An acidic tail that ends in hydrophobic residues poses two chemical problems for a binder: burying the nonpolar tip, and leaving the nearby carboxylates with water or polar partners. The target, a DUF3127 domain-containing protein from Hyphomicrobiales, presents such a tail beside a folded domain. The binder is an antibody Fv.

Target sequence: MNLNDAFPSNYLKSDDLKGREVKVTIANYKMEKLGDETKLVLFFEGKDKGMVCNKTNANRIAHFYGQNLDGWKGKEILLGTELVDFQGKTTEALRVKGGSKPSSDDGAPFDDSEIPF

Starting binder: VH: QVQLVQSGAEVKKPGASVKVSCKASGYTAIDLGDSWVRQAPGQGIEWMGWIIPRKGIINYAQKVQGRVTMTTDRSTSTAYMDLRSLRSDDTAVYYCARKTKIWSFSTGEDYEPLVWGQGTTVTVSS VL: DVVMTQSPLSLPVTLGQPASISCRSSQSLVNSKGINLFNWFQQRPGQSPRRLIYKASNRASGVPDRFSGSGSGTDFTLKISRVEAEDVGFYYCMQHSPKSATFGGGTKVEIK

Predicted complex (target, then binder):
């Protein structure tokens, strides 16, 4: 058992989308060492998983929001899956499907049972 | 995983002030509000107040009203509790708690965990 | 002022047996929508508090199903169906309004 097997990462996988497209807001990014490689990881506001951002997805985000990673903070993207050819097999891969306009976040009324406990 | 890390222990004299910080560690969750409680040695839990920044709501316990100020700094994900005019009976462990909102990719549902800081011991003695 | 009275103050328990803690409020805690504004918390020795139950009967995320809350209005009960060693510590009830909260005095649970 290597160290990575003992401490599994909580990164988004294509199966987690369950065939849906999901809007997320980029909260932050990090360059993280995963195995022997350093990879870009995006973290999303109010989501329980981050995403390892490959070059394909980074280029798609840059198309909407520019090349400066700090400029991605607060921006919405649409996540989905696409079928890709990998080593002769068709597999599902996580893909940025687009940017999206800002959306209204919470019109929910505050009531007397919604206290910070 | 989100964790709350509080500032270190403090020793103060009566009449002084203390400002305890409570900072989220890890990736950002939506903050639904921060609560502060304290626990004197060998005693139960006492509510001090809460702040709900996106509603502009702050409520303080009557016992500390006028001596406490609770604030947040959104850019650093940090909550603060400033207690002034300290007395010996303010000696306690001070805890922050943050109600967060997280949408789960695996379930497709929101959940609202309550996360606690590790506590900050404040000792007020002459 | 709302007064929260817990009983017992100390509860010696036997591993594997049930345990029950009561909390009484000086005022009804039911709001106009029929929701009890009432929580249970656990504090293990040397640890921060942990929310167990909210709205009188809902288990918080990650809380084992051996914990259950019941009651309405002024009388509330926390039950542990089969006590385990990690259940040792203090248990606190709490009432709240939109503007304030009050904790009960606590119940110490310890193994006989």
């Amino acid at each position: 058992m290597n160290l990575n097997d003992a401490f599994p990462s909580n990164y988004l996988k294509s199966d987690d989308l369950k065939g849906r497209e999901v809007k997320v807001t980029i909260a932050n990014y990090k360059m993280e060492k995963l195995g022997d490689e350093t990879k870009l990881v995006l973290f999303f506001e109010g989501k329980d998983k981050g995403m390892v951002c490959n070059k394909t997805n980074a280029n798609r985000i840059a198309h909407f929001y520019g090349q400066n990673l700090d400029g991605w903070k607060g921006k919405e993207i649409l996540l989905g899956t696409e079928l890709v050819d990998f080593q002769g097999k068709t597999t599902e891969a996580l893909r940025v499907k687009g940017g999206s306009k800002p959306s209204s976040d919470d019109g929910a009324p505050f009531d007397d049972s919604e206290i910070p406990f | 995983q989100v964790q709350l890390v509080q500032s270190g222990a403090e020793v103060k004299k009566p009449g002084a002030s203390v400002k305890v910080s409570c900072k989220a560690s890890g990736y950002t969750a939506i903050d639904l509000g921060d609560s502060w409680v304290r626990q004197a040695p060998g005693q139960g839990i006492e509510w001090m107040g809460w702040i709900i920044p996106r509603k502009g709501i702050i409520n303080y316990a009557q016992k500390v009203q006028g001596r406490v100020t609770m604030t947040t700094d959104r850019s650093t994900s940090t909550a603060y509790m400033d207690l002034r005019s300290l007395r010996s009976d303010d000696t306690a462990v001070y805890y922050c708690a943050r109600k967060t909102k997280i949408w789960s990719f695996s379930t497709g549902e929101d959940y609202e965990p309550l996360v606690w800081g590790q506590g900050t011991t404040v000792t007020v003695s002459s | 002022d709302v007064v929260m009275t817990q009983s017992p103050l100390s509860l010696p328990v036997t591993l594997g047996q049930p345990a029950s803690i009561s909390c009484r409020s000086s005022q009804s805690l039911v709001n106009s929508k029929g929701i009890n504004l009432f929580n249970w918390f656990q504090q293990r020795p040397g640890q921060s508090p942990r929310r167990l139950i909210y709205k009188a009967s809902n288990r918080a995320s990650g809380v084992p199903d051996r914990f259950s809350g019941s009651g309405s209005g002024t009388d509330f009960t926390l039950k542990i169906s089969r006590v385990e060693a990690e259940d040792v510590g203090f248990y606190y009830c709490m009432q709240h309004s939109p503007k304030s909260a009050t904790f009960g005095g606590g119940t110490k649970v310890e193994i006989k």

All structures here are computed models, and the binding outcomes are predictions drawn from them, not measurements. Numbering is sequential along each chain. Binder residues are marked heavy or light, and unmarked residues belong to the target. The reference is the best design so far.

Initially, the target's terminal F117 sits between the antibody chains, against heavy W47, W50 and L114 and light F41, M94 and F103. Light CDR-L1 meets the acidic D111 and D112, while heavy CDR-H3 lies on the folded domain around K47.

## Step 1: CDR-H3

Heavy I102→E/F105→H leaves predicted affinity about unchanged. Heavy I102 gives up K47 and D48, and heavy F105 gives up a patch including L12, L17 and V22. The pose shifts, and neither polar replacement finds a lasting partner, which suggests that the original packing is dispensable.

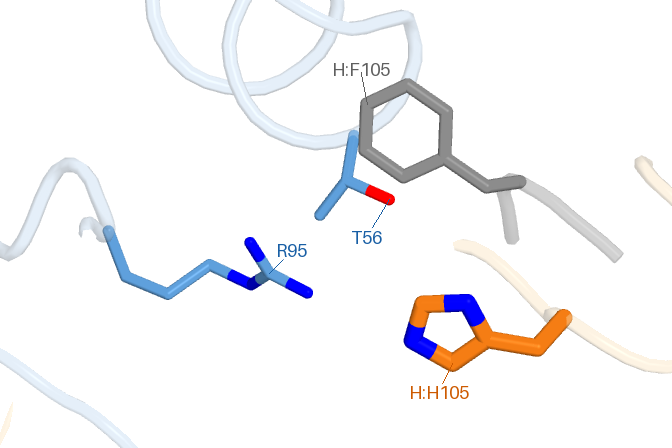
Heavy F105→H near target T56 and R95, with the old binder overlaid on the new pose, the old side chain gray, the new one orange and target residues blue. Dashes in these pictures mark polar contacts in a single prediction; a bond that most other predictions lack is treated as absent in the text.

## Step 2: CDR-H3 and CDR-L3

Against the reference, heavy W103→Y/light P98→E likely ties on binding. Tyrosine loses V22 but keeps K47 and the backbone hydrogen bonds to G46 and D48, which need no particular ring. Light E98 brings a like charge close to D112, with no evident net cost to the pair.

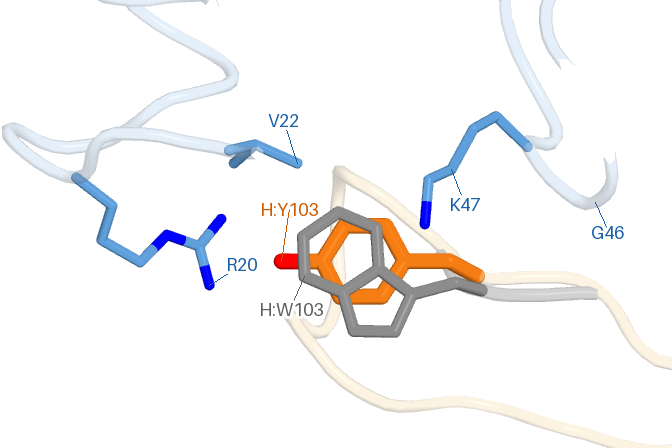
Heavy W103→Y with target R20, V22, G46 and K47.

## Step 3: CDR-H3 and CDR-L3

Heavy F105→I/light S97→E on the target: a probable wash. Isoleucine rests on L12 and D16 in place of the ring's broader patch, and light 97 remains peripheral. New salt bridges elsewhere, including heavy R74 to E45, may compensate.

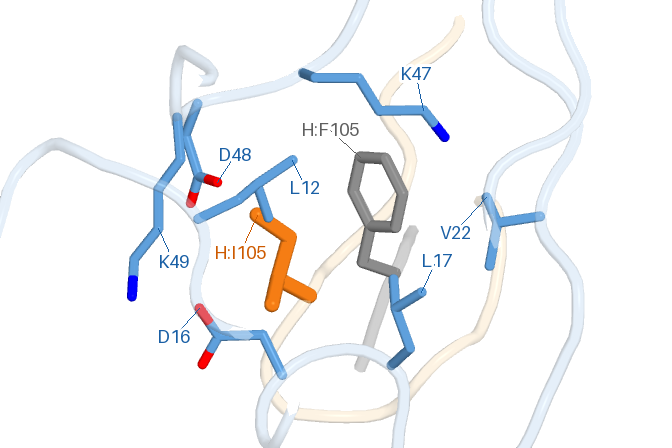
Heavy F105→I with target L12, D16, L17, V22 and K47 to K49.

## Step 4: CDR-H1 and CDR-H2

The heavy S35→P/I57→V variant is predicted to bind about as strongly as the reference. Proline cannot donate serine's hydrogen bond to the P116 backbone, but it nestles against P116 and F117, perhaps offsetting the loss. The shorter heavy V57 no longer holds F110.

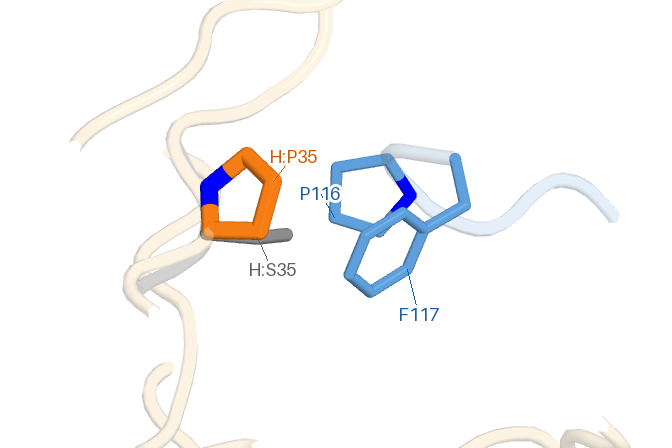
Heavy S35→P with target P116 and F117.

## Step 5: CDR-H2 and CDR-H3

Heavy R54→L/F105→H keeps modelled affinity roughly level. Neither residue at heavy 54 engages the target consistently. Histidine again loses the phenylalanine's contacts as the pose shifts, further evidence that this placement of CDR-H3 contributes little.

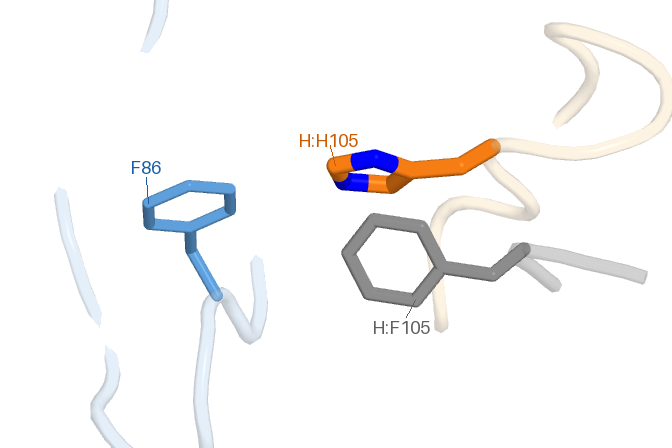
Heavy F105→H near target F86, with the old binder overlaid on the new pose.

## Step 6: CDR-H3 and CDR-L1

Against the reference, heavy L114→V/light L37→K is a predicted tie. The smaller valine still reaches F117. Lysine stays against D112 without forming a salt bridge and loses S113. The starting design remains the reference.

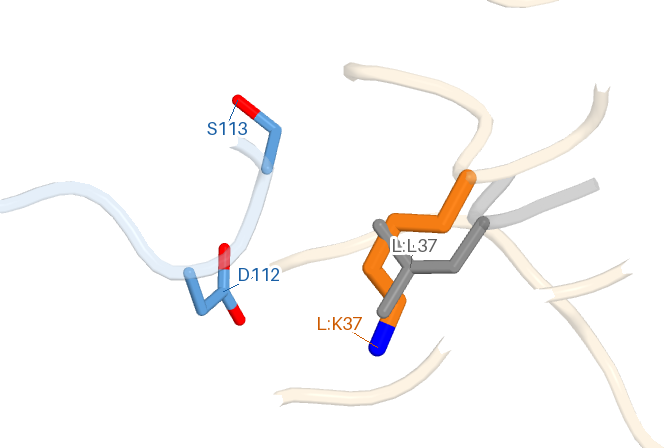
Light L37→K with target D112 and S113.

## Step 7: CDR-L2 and CDR-L3

Light K55→F/P98→E on the target: a predicted improvement, and both mutations carry forward. Phenylalanine lies against S113, which lysine only grazes, while light E98 gives up proline's contact with D112. Elsewhere, heavy K55 pairs with E114 and heavy K99 gains a hydrogen bond to the F117 backbone. A better fit around the tail may explain the gain, though neither mutation is tested alone.

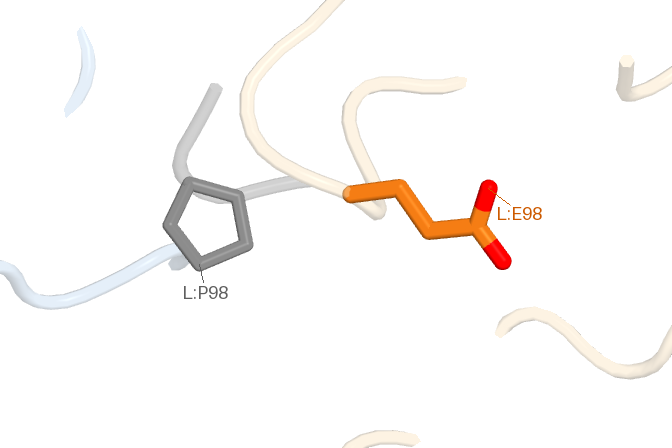
Light P98→E, with the old binder overlaid on the new pose and no target residue near enough to draw.

## Step 8: CDR-H3 and CDR-L1

The heavy F105→H/light N39→D variant is expected to bind less strongly than the reference. Its placement is too uncertain to read contacts from. In the reference, heavy F105 covers L12 and L17, and light N39 skims F117. Since the histidine appears in two earlier ties, suspicion falls on an acid near the target's terminus, although the background has also changed.

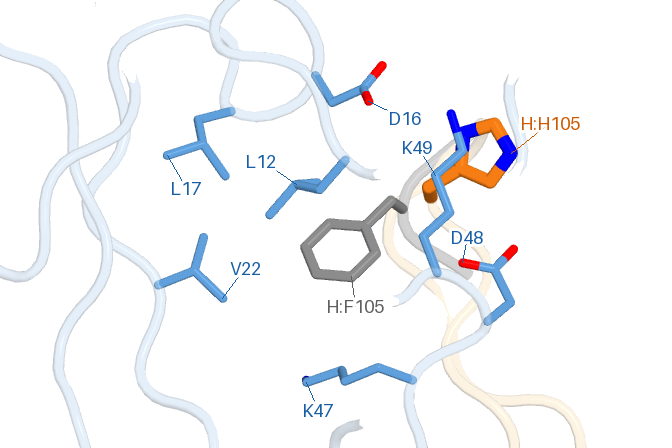
Heavy F105→H, overlaid on the earlier design's pose, with target L12, D16, L17, V22 and K47 to K49.

## Step 9: CDR-H3

Heavy K101→Y/S106→F raises predicted affinity greatly and becomes the reference. Where the lysine only brushes G46, heavy Y101 fits against target F64, S100 and K101 in a shifted pose. Heavy F106 has no stable partner, and the serine it replaces hardly meets D48. Heavy T28, A29 and I30 now engage K23. The pair seems to favor a better seating on the folded domain, with gains beyond the mutated loop.

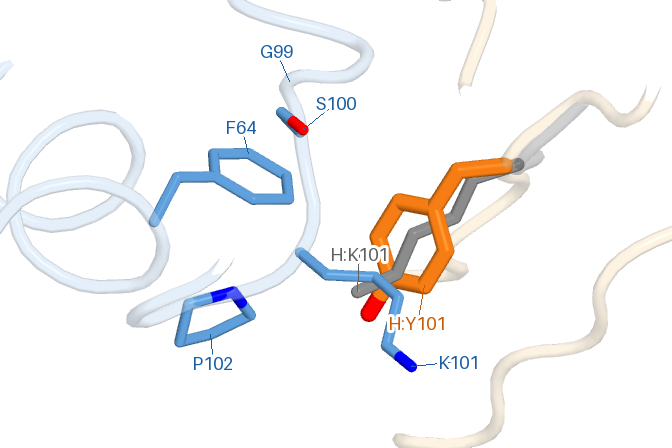
Heavy K101→Y with target F64 and G99 to P102, the old binder overlaid on the new pose.

## Step 10: CDR-H2 and CDR-L3

Against the reference, heavy K55→R/light S97→N loses heavily on predicted binding. Arginine keeps the E114 salt bridge, touches F110 and hydrogen-bonds to the A108 and P109 backbone. Light N97 makes only glancing contact with the tail. However, heavy A29 loses its bond to K23, and heavy I30 leaves I77 and L78. These distant losses may outweigh the local gains.

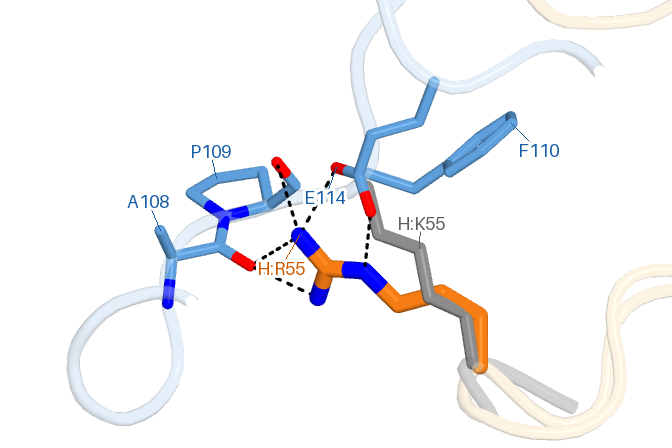
Heavy K55→R with target A108, P109, F110 and E114, the old binder overlaid on the new pose.

## Step 11: CDR-H2 and CDR-H3

Heavy K55→R/W103→Y on the target: a computed improvement, and both mutations are kept. Arginine again reaches the A108 and P109 backbone while holding E114, as suits a group with several hydrogen-bond donors. Tyrosine preserves tryptophan's packing on H63 and F64, and heavy R54 also pairs with E114. The contrast with step 10 implicates light S97→N, alone or in combination, in that loss.

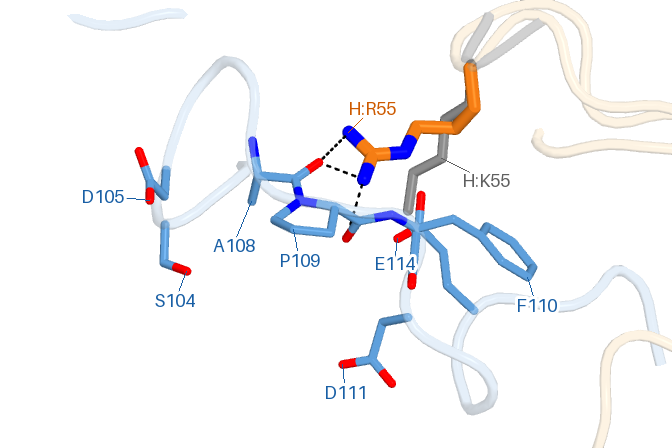
Heavy K55→R with target residues including A108, P109, F110 and E114.

## Step 12: CDR-H3 and CDR-L1

In the models, the heavy Y101→R/light K33→N variant binds far less strongly than the reference. Arginine loses the ring's seat on target F64, S100, K101 and P102, and asparagine loses the D111 salt bridge. The pose shifts and CDR-H1 contacts with K23 disappear. Both parts of the interface suffer, so either mutation could be responsible.

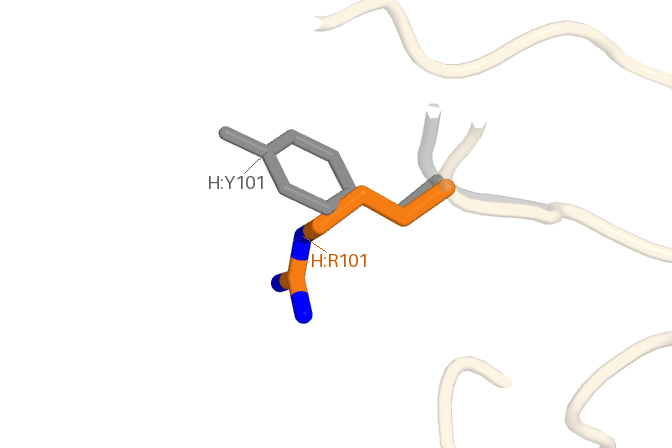
Heavy Y101→R, with the old binder overlaid on the new pose and no target residue within drawing range.

## Step 13: CDR-H1 and CDR-L3

Heavy S35→V/light S97→N lowers predicted affinity sharply. Valine keeps F117 but loses both the hydrogen bond and the packing with P116, whereas proline in step 4 touches both residues. Light N97 only grazes I115, yet again accompanies CDR-H1 losses at K23 and I77. Its own contacts do not explain that pattern.

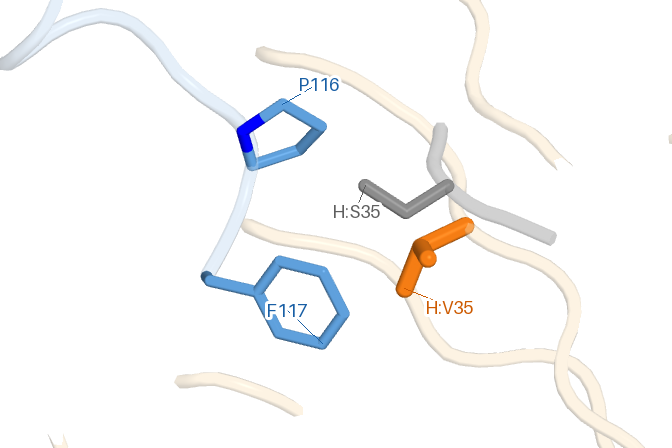
Heavy S35→V with target P116 and F117.

## Step 14: CDR-H1

Against the reference, heavy D31→N/S35→V is predicted to lose by a wide margin. No reliable pose emerges, so the new contacts are unknown. The mutations remove the charge that pairs with K23 and the hydroxyl that bonds to P116, and either loss could matter.

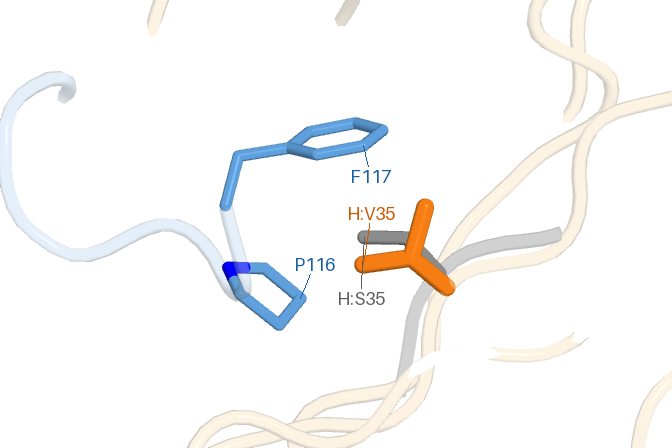
Heavy S35→V, overlaid on the earlier design's pose, with target P116 and F117.

## Step 15: CDR-H1 and CDR-H3

Heavy I30→W/F105→Y on the target: a large predicted impairment. Tryptophan keeps isoleucine's partners and adds G98, while tyrosine trades H63 for K97. The salt bridges from heavy D31 to K23 and heavy R54 to E114 are lost, suggesting that extra bulk disturbs the fit elsewhere.

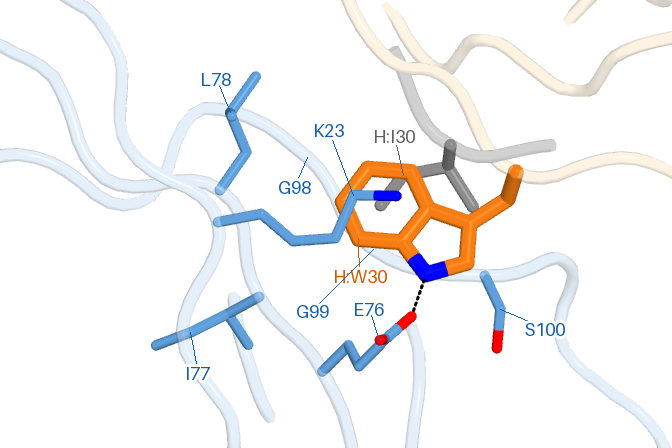
Heavy I30→W with target K23, E76 to L78 and G98 to S100.

## What the predictions favor

The best design comes from step 11 and is predicted to bind far better than the start, with a confidently modelled interface. It carries heavy K55→R/K101→Y/W103→Y/S106→F and light K55→F/P98→E.

Final binder: VH: QVQLVQSGAEVKKPGASVKVSCKASGYTAIDLGDSWVRQAPGQGIEWMGWIIPRRGIINYAQKVQGRVTMTTDRSTSTAYMDLRSLRSDDTAVYYCARKTYIYSFFTGEDYEPLVWGQGTTVTVSS VL: DVVMTQSPLSLPVTLGQPASISCRSSQSLVNSKGINLFNWFQQRPGQSPRRLIYFASNRASGVPDRFSGSGSGTDFTLKISRVEAEDVGFYYCMQHSEKSATFGGGTKVEIK

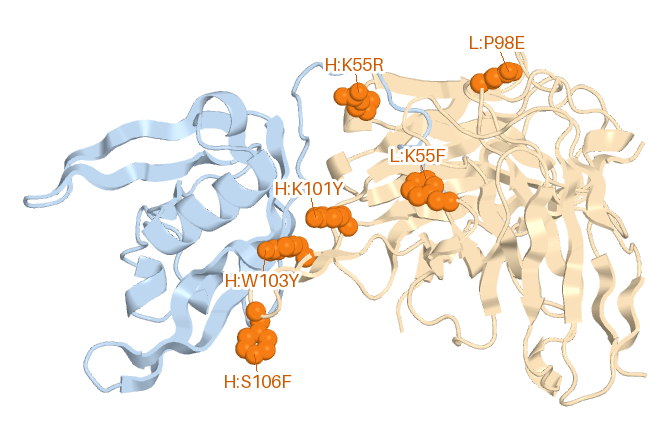
The final complex, with the target pale blue, the binder pale orange and side chains that differ from the start as orange spheres.

The predictions favor holding the tail and the folded domain together. At the tail, F117 occupies a hydrophobic pocket between the chains, while heavy S35, heavy K99 and light R51 hydrogen-bond to the target backbone. Positive side chains meet the acids, with light K33 at D111 and heavy R54 and R55 at E114. Light F55 covers S113.

On the folded domain, the favored design sets aromatic rings at heavy 101, 103 and 105 around F64. It places a medium-sized hydrophobe at heavy 30 against I77 and L78, and an acid at heavy 31 beside K23.

The cautions all come from paired mutations, so they are tentative for any single position. The predictions disfavor added bulk at heavy 30 and 105, valine at heavy 35, a positive residue at heavy 101, asparagine at light 97, an acid at light 39, and neutralizing heavy D31 or light K33. Extra local contacts appear to be a poor trade when CDR-H1 loosens its hold around K23.